The target, photosystem reaction center subunit H from a Halobacteriales archaeon (possibly just one domain of it): MTDILAQNLIEKGVMRNDGKEMGTLENITVDLQTGKLESIVVRPKEDIVQSDFEGYDKNSEGNFLVPVGLVESVTDNIMVKDIKELMS

The starting binder, a nanobody: QVQLVESGGGLVQPGGSLRLSCAASRSILSSILVGWYRQAPGKERESVASHINRSGIKYADSVKGRFTISRDNAKNTVYLQMNSLKPEDTAVYYCTTIARSDLERSWGQGTQVTVSS

In silico complex, binder last:
């Protein structure tokens, strides 16, 4: 597993594995009780199709809160799973 | 690590009602999914009701209109209201959660629901 500095992730594109563009990474949250990373904060792409991204929580600024467990890989982009996969 | 304890199971006649409760050892706000599964003898465990994030509620077709999932975040408790119970609802009911941080699923020990005349 390769470590990466959090500052190097800022402004990376965030995409779902199905090819839908979600936005750009703005920040990462931490669960203070466990010290574990909890969510990535994603600033939505301009002209995003809202119905494609139902089910994700948003913060007060309108950014998505995507659980870090949905992050599948980090390459040129941060690749995330569809949250609907948790319903099965 | 979340510990889950179910209660409220029992023996009930067809057409009756039960309310199951699931007490969590830690805030259920740290869970992306809370839900209920059941397993009848000789059958695979099946999803009954799930509550994902703020707005996502899904029921199995066999329980729609009869069962209602709800939660009380202040009490760290998830509920399943079961109405119009049928013999085919007889099963062990398990509470489950999925954590936001790593998608780890936790299970309760289960509570028996028996619907019989």

The site spans the target's helical residues Gly69, Leu70, Ile83, Lys84, Leu86 and Met87, the strand residues Glu38, Ser39 and Leu65 to Pro67, and the loop residues Glu54 to Asp57 and Ser88. Numbering runs sequentially along each chain, with no antibody scheme.

Every structure and binding effect here is a computed prediction, and none has been measured. Each variant is built on and compared with the baseline, the best design up to that point.

## Variant 1: L33F

L33F puts an aromatic ring in place of Leu33 in the binder's CDR1 loop. The starting design has no dependable placement on the target, so the leucine has no known partners. If the binder takes on this change, its predicted engagement is impaired. The variant cannot be placed either, which leaves the cause open, and Leu33 stays.

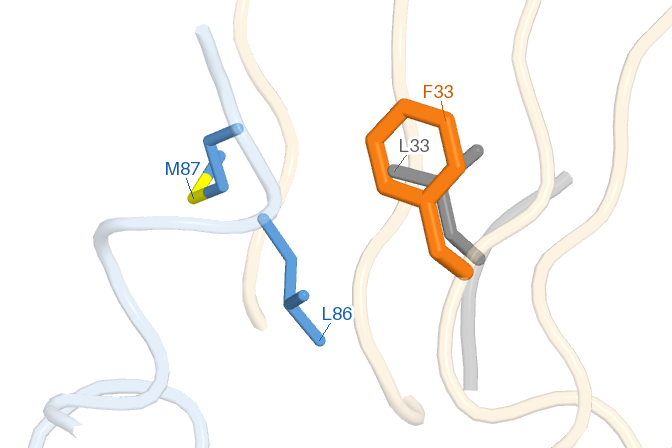
L33F near the target's Leu86 and Met87, with the old side chain gray, the new one orange and target residues blue. These views use one predicted model apiece and draw its polar contacts as dashes; the text goes by what most predictions agree on, which may be fewer bonds.

## Variant 2: R26N and L103V

R26N removes a positive charge from CDR1, while L103V shortens a hydrophobic side chain in CDR3. Neither original residue has contacts we can trust. Relative to the baseline, the pair makes the predicted interaction neither stronger nor weaker. The binding position remains uncertain, and neither change is kept.

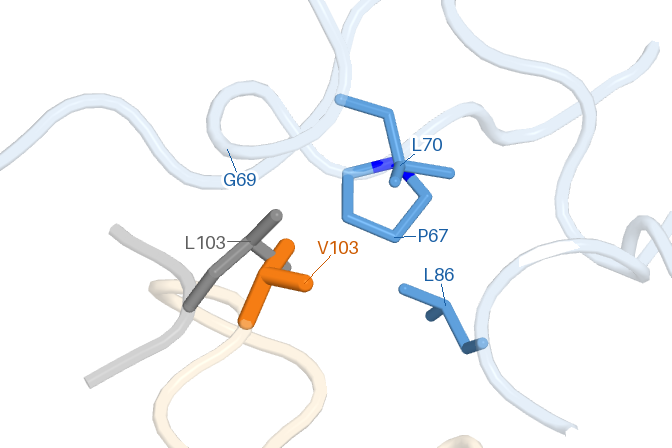
L103V with the target's Pro67, Gly69, Leu70 and Leu86.

## Variant 3: S101R and L103F

Both changes add bulk to the binder's CDR3, where the partners of Ser101 and Leu103 are still unknown. Predicted engagement of the target wanes. With no reliable complex and two simultaneous changes, neither can be singled out, and both are dropped.

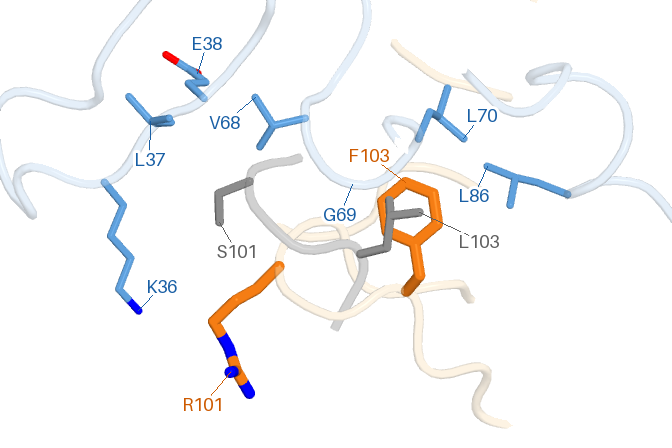
S101R and L103F with target residues including Glu38, Gly69, Leu70 and Leu86.

## Variant 4: R100Y

R100Y trades the binder's charged Arg100, a CDR3 residue with no established contacts, for a neutral aromatic. This change is expected to lower affinity. There is again no trustworthy arrangement to explain why, and the starting design remains the baseline.

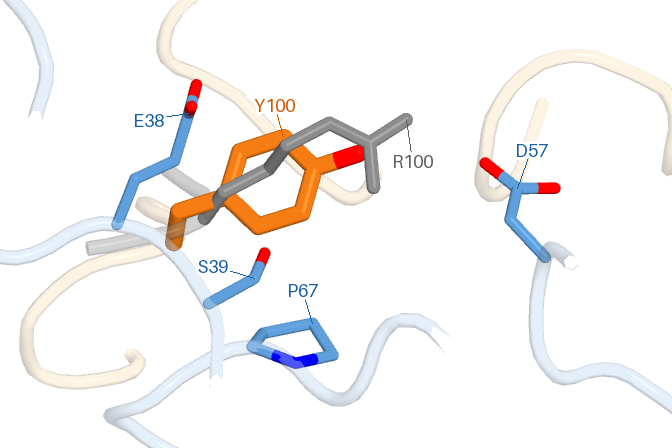
R100Y with the target's Glu38, Ser39, Asp57 and Pro67.

## Variant 5: I52L

In CDR2, I52L moves a side-chain branch one carbon farther from the backbone. The partners of Ile52 are likewise unknown. Owing to this change, the modelled complex strengthens, and the binder now takes up a well-defined position.

Its Leu52 rests against the target's Ile83, Lys84 and Met87. Leucine and isoleucine are the same size and similarly hydrophobic, so shape probably decides the fit against this helix. This variant becomes the baseline.

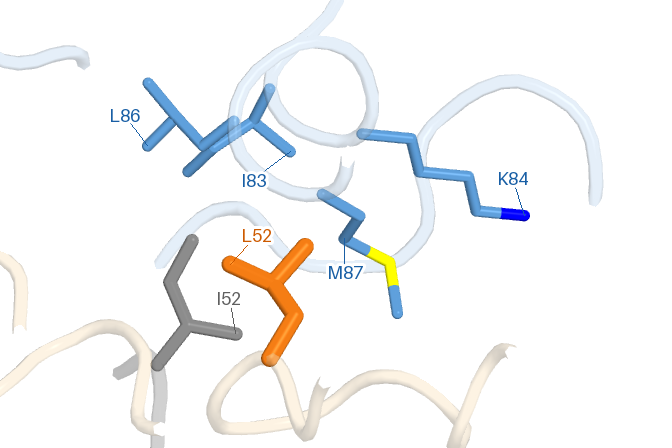
I52L with the target's Ile83, Lys84, Leu86 and Met87.

## Variant 6: L33Y and R100H

L33Y replaces the binder's Leu33, which lies against the target's Leu86 and Met87. R100H replaces its Arg100, which forms a salt bridge with the target's Asp57. Where both changes are made, predicted affinity slips.

The binder's placement becomes uncertain again. Tyrosine may crowd the helix, and the shorter, mostly neutral histidine is a poor stand-in for arginine, but the two effects cannot be separated here. Both changes are discarded.

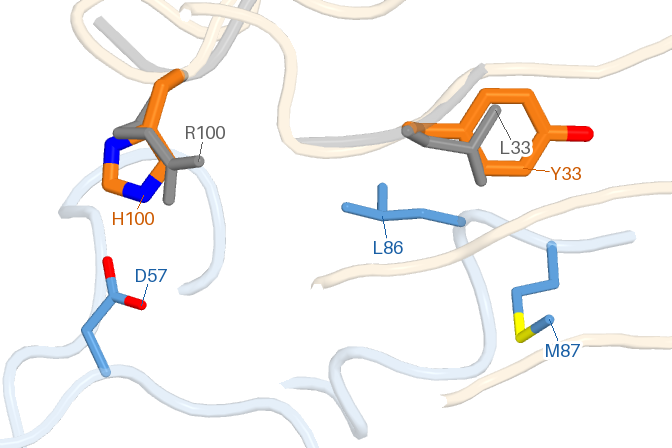
L33Y and R100H laid onto the earlier design's pose, with the target's Asp57, Leu86 and Met87.

## Variant 7: I98V

I98V trims one carbon from the binder's Ile98, a CDR3 residue touching the target's Leu86. If the binder takes on this change, its engagement will likely be preserved.

Valine still reaches Leu86, suggesting that the extra carbon matters little. The binder's Arg54 loses contact with the target's Asp57 at no evident cost. The baseline keeps Ile98.

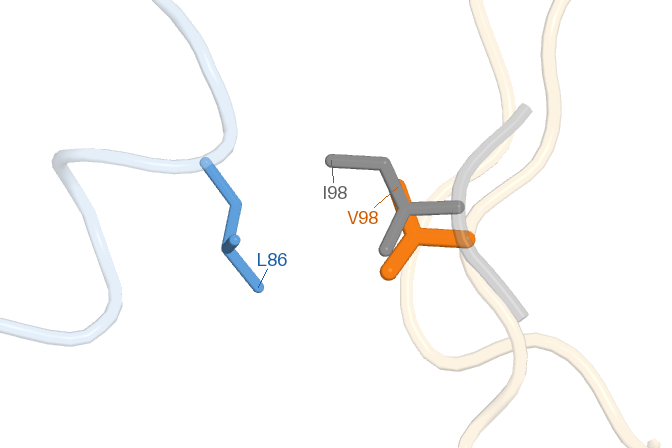
I98V beside the target's Leu86.

## Variant 8: L52F

L52F enlarges the binder's Leu52, which sits against the target's Ile83, Lys84 and Met87. Relative to the baseline, it makes the predicted interaction weaker, and the binder no longer settles in a clear position. Phenylalanine is hydrophobic too, so its broad, rigid ring is the likely problem. Leu52 stays.

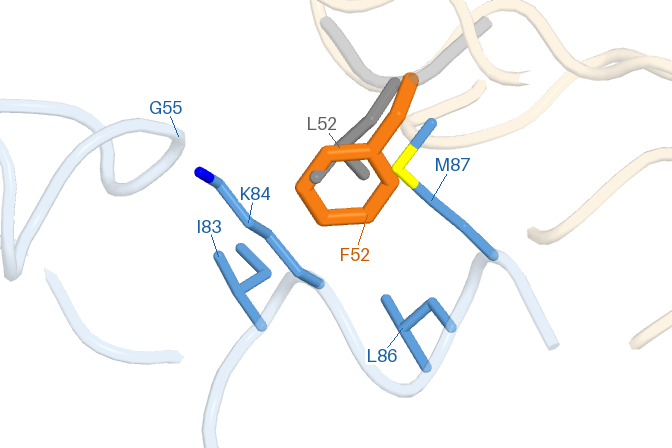
L52F laid onto the earlier design's pose, with target residues including Ile83, Lys84 and Met87.

## Variant 9: L52N

L52N gives the same binder position, facing the target's Ile83, Lys84 and Met87, a polar side chain of roughly leucine's shape. Predicted engagement wanes sharply, and no reliable placement remains. An amide pressed against this mostly nonpolar surface would probably give up water without finding hydrogen bonds in return. The change is dropped.

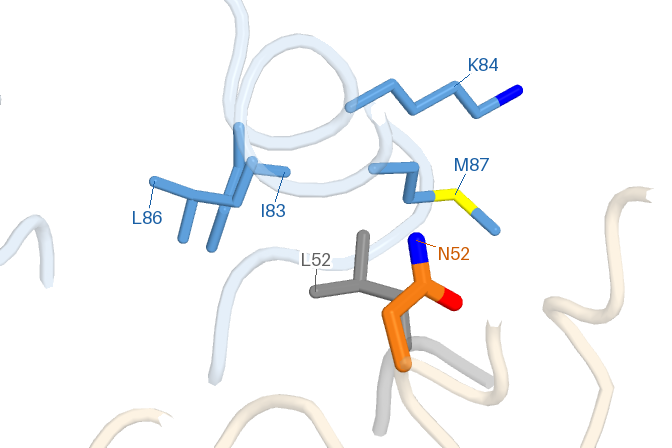
L52N laid onto the earlier design's pose, with the target's Ile83, Lys84, Leu86 and Met87.

## Variant 10: L52P

L52P swaps the binder's leucine, with those same helix contacts, for a residue whose side chain loops back onto the backbone. This is expected to lower affinity greatly, and the complex is again poorly defined. Proline has less reach and may also distort CDR2. The baseline retains Leu52.

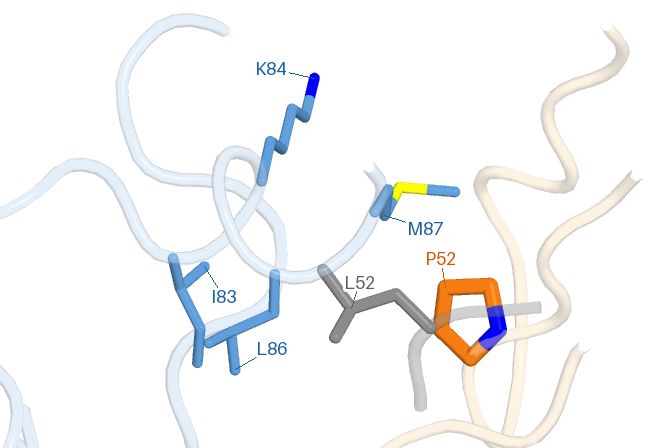
L52P laid onto the earlier design's pose, with the target's Ile83, Lys84, Leu86 and Met87.

## Variant 11: L33Y

Here L33Y comes alone, replacing the binder leucine that touches the target's Leu86 and Met87. Owing to this change, the modelled complex weakens and loses its clear arrangement.

Tyrosine is therefore enough to cause a predicted loss without R100H. Phenylalanine also fared worse in the starting design, which points to the ring more than the hydroxyl. Leu33 stays.

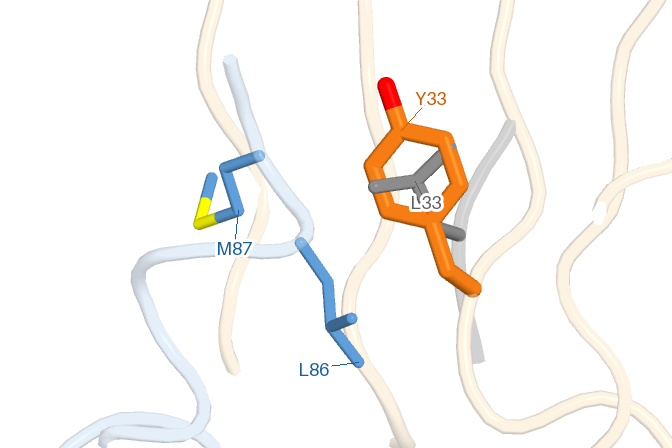
L33Y with the target's Leu86 and Met87.

## Variant 12: G56L

G56L adds a side chain at the binder's Gly56 in CDR2, which only grazes the target's Met87. Where this change is made, predicted affinity climbs steeply.

Leu56 nestles against the target's Glu54, Gly55, Lys84 and Met87, apparently filling empty space between loop and helix. Nearby, the binder's Asn53 now hydrogen-bonds to the backbone of the target's Gly55 and touches Asp57, while the binder's Arg54 lets go of that aspartate. This is the new baseline.

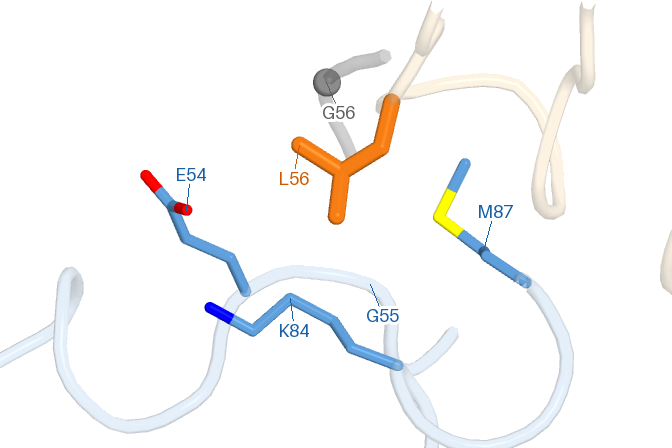
G56L with the target's Glu54, Gly55, Lys84 and Met87.

## Variant 13: I98P

I98P places a proline in CDR3, where the binder's Ile98 leans on the target's Leu86. If the binder takes on this change, its engagement will likely be severely impaired.

Proline still touches Leu86, but the binder shifts. Its Ile32 loses the target's Pro67, Ile83 and Leu86, while its Ser101 gains a backbone hydrogen bond to Gly69 and its Leu103 reaches Leu86. Since valine was tolerated here, proline's backbone constraint is the likelier cause than its small size. Ile98 stays.

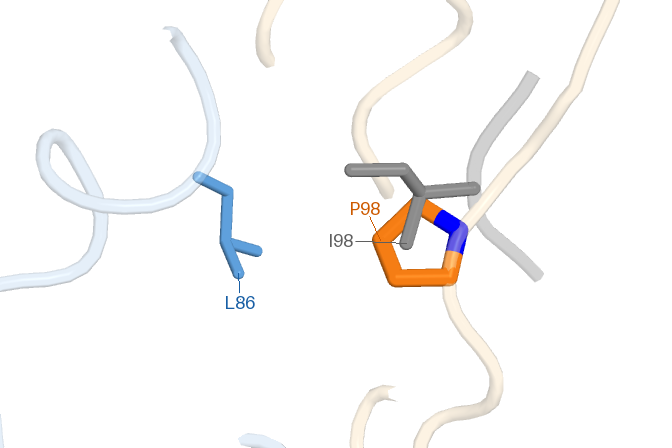
I98P beside the target's Leu86.

## Variant 14: S55P

S55P stiffens CDR2 at the binder's Ser55, which only brushes the target's Gly55. Relative to the baseline, the predicted interaction is neither stronger nor weaker.

Pro55 makes no lasting contact. The binder's Arg54 now touches the target's Tyr56 and makes a backbone hydrogen bond to Asp57, but also approaches the target's like-charged Lys58. Meanwhile, the binder's Asn53 loses its bond to the target's Gly55. These shifts may cancel out, and the change is not kept.

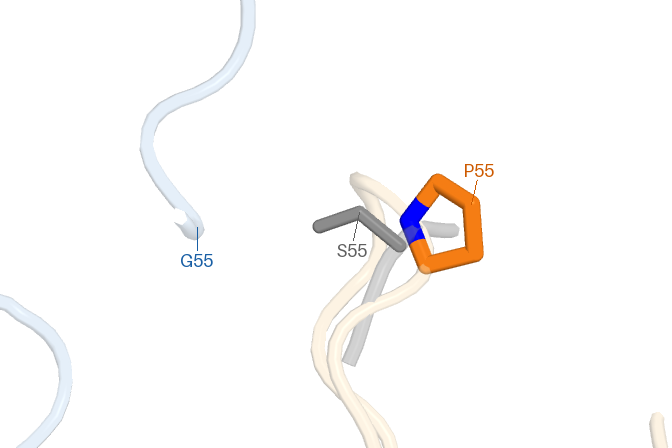
S55P beside the target's Gly55.

## Variant 15: L56N

L56N puts an amide in place of the binder's Leu56, which contacts the target's Glu54, Gly55, Lys84 and Met87. Predicted engagement wanes.

Asparagine hydrogen-bonds to the backbone of the target's Gly55 but gives up leucine's packing. As with glycine, the space seems less well filled, and the polar bond does not compensate. Leu56 stays.

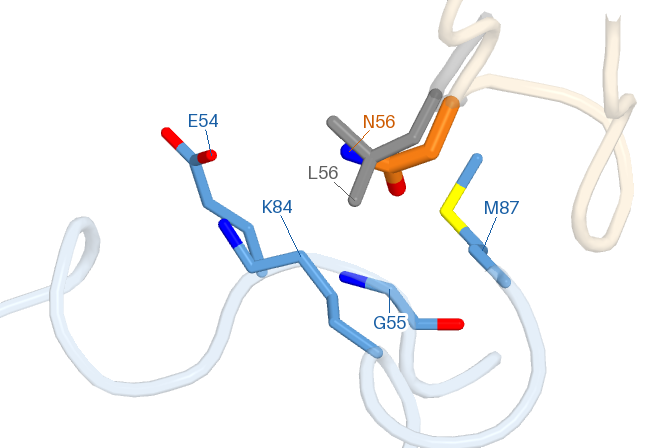
L56N with the target's Glu54, Gly55, Lys84 and Met87.

## Variant 16: L103F

L103F, this time alone, enlarges the binder's Leu103, which lies on the target's Pro67, Gly69 and Leu70. It is expected to lower affinity.

Phenylalanine keeps those partners and adds Leu86, so the contacts do not explain the loss. The ring may fit awkwardly where leucine, and earlier valine, were tolerated. The baseline is unchanged.

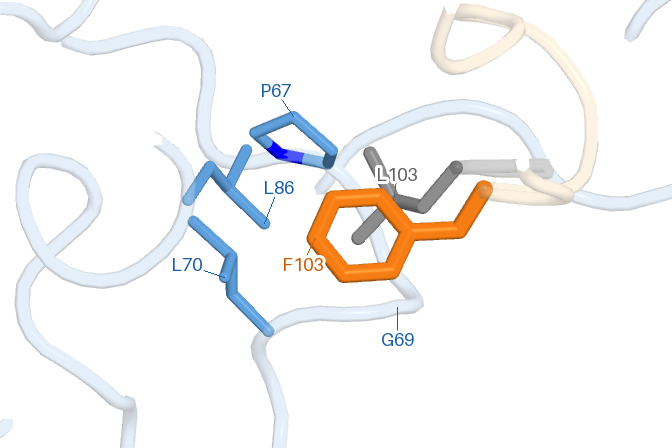
L103F with the target's Pro67, Gly69, Leu70 and Leu86.

## Variant 17: R54S

R54S shrinks the binder's Arg54, a CDR2 residue with no consistent target contact in this baseline. Owing to this change, the modelled complex strengthens.

Ser54 lies against the target's Gly55 and Asp57, hydrogen-bonding to the backbone of Gly55 and using its own backbone to bond with Asp57. The binder's Asn53 switches its hydrogen bond from Gly55 to Asp57, and its Ile32 loses touch with the target's Leu86. A small polar residue probably lets the two loops meet more closely. This variant becomes the baseline.

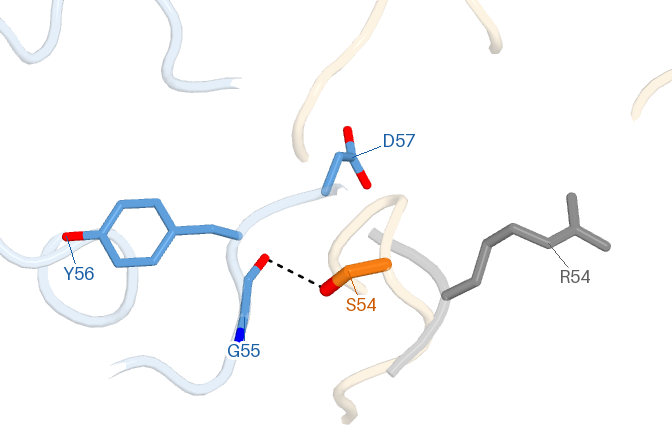
R54S with the target's Gly55, Tyr56 and Asp57.

## Variant 18: N53R and R100Y

N53R replaces the binder's Asn53, which touches and hydrogen-bonds to the target's Asp57. R100Y replaces its Arg100, now salt-bridged to both Glu38 and Asp57 on the target. Where both changes are made, predicted affinity climbs.

Arg53 forms a salt bridge with Asp57, while Tyr100 rests against the target's Glu38 and Pro67 and hydrogen-bonds to Ser39. The binder's Ile32 also regains the target's Leu86. R100Y alone fared worse in the starting design, so perhaps tyrosine is useful once another arginine covers Asp57. The backgrounds differ, though, and neither change can take sole credit. Both are kept.

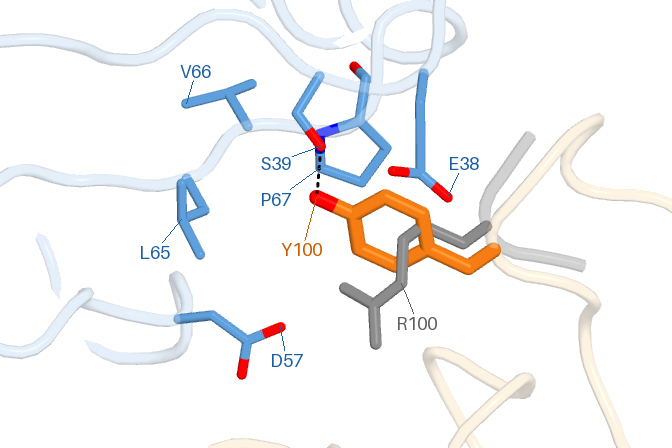
R100Y with target residues including Glu38, Ser39, Asp57 and Pro67.

## What this target wants

The best design carries I52L, N53R, R54S, G56L and R100Y. It is predicted to bind far better than the start, with a confidently modelled interface.

Its sequence: QVQLVESGGGLVQPGGSLRLSCAASRSILSSILVGWYRQAPGKERESVASHLRSSLIKYADSVKGRFTISRDNAKNTVYLQMNSLKPEDTAVYYCTTIAYSDLERSWGQGTQVTVSS

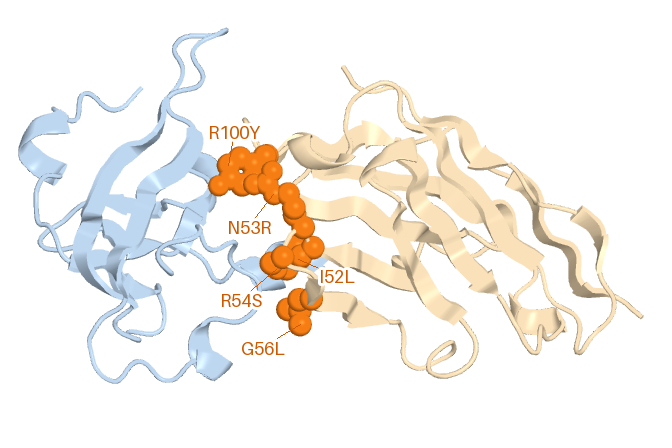
The final complex, with the target pale blue, the binder pale orange and side chains that differ from the start as orange spheres.

The predictions favor aliphatic side chains around the target's Ile83, Leu86 and Met87. Leucine is preferred at binder positions 33, 52 and 56, supported by Ile32 and by isoleucine or valine at 98. The binder's Ser50 and Lys58 also touch Met87, while its Tyr37 and Arg105 hydrogen-bond to the backbone of the target's Ser88 and Leu86, respectively. Its Leu103 covers the target's Gly69 and Leu70.

Around the target's Gly55 and Asp57, the models favor polar partners: a small hydrogen-bonding serine at binder position 54 and a positive charge for Asp57. The best design supplies that charge through Arg53, together with Tyr100 against the target's Glu38, Ser39 and Pro67.

The same predictions argue against aromatic rings at binder positions 33, 52 and 103, asparagine at 52 or 56, glycine at 56, and proline at 52 or 98.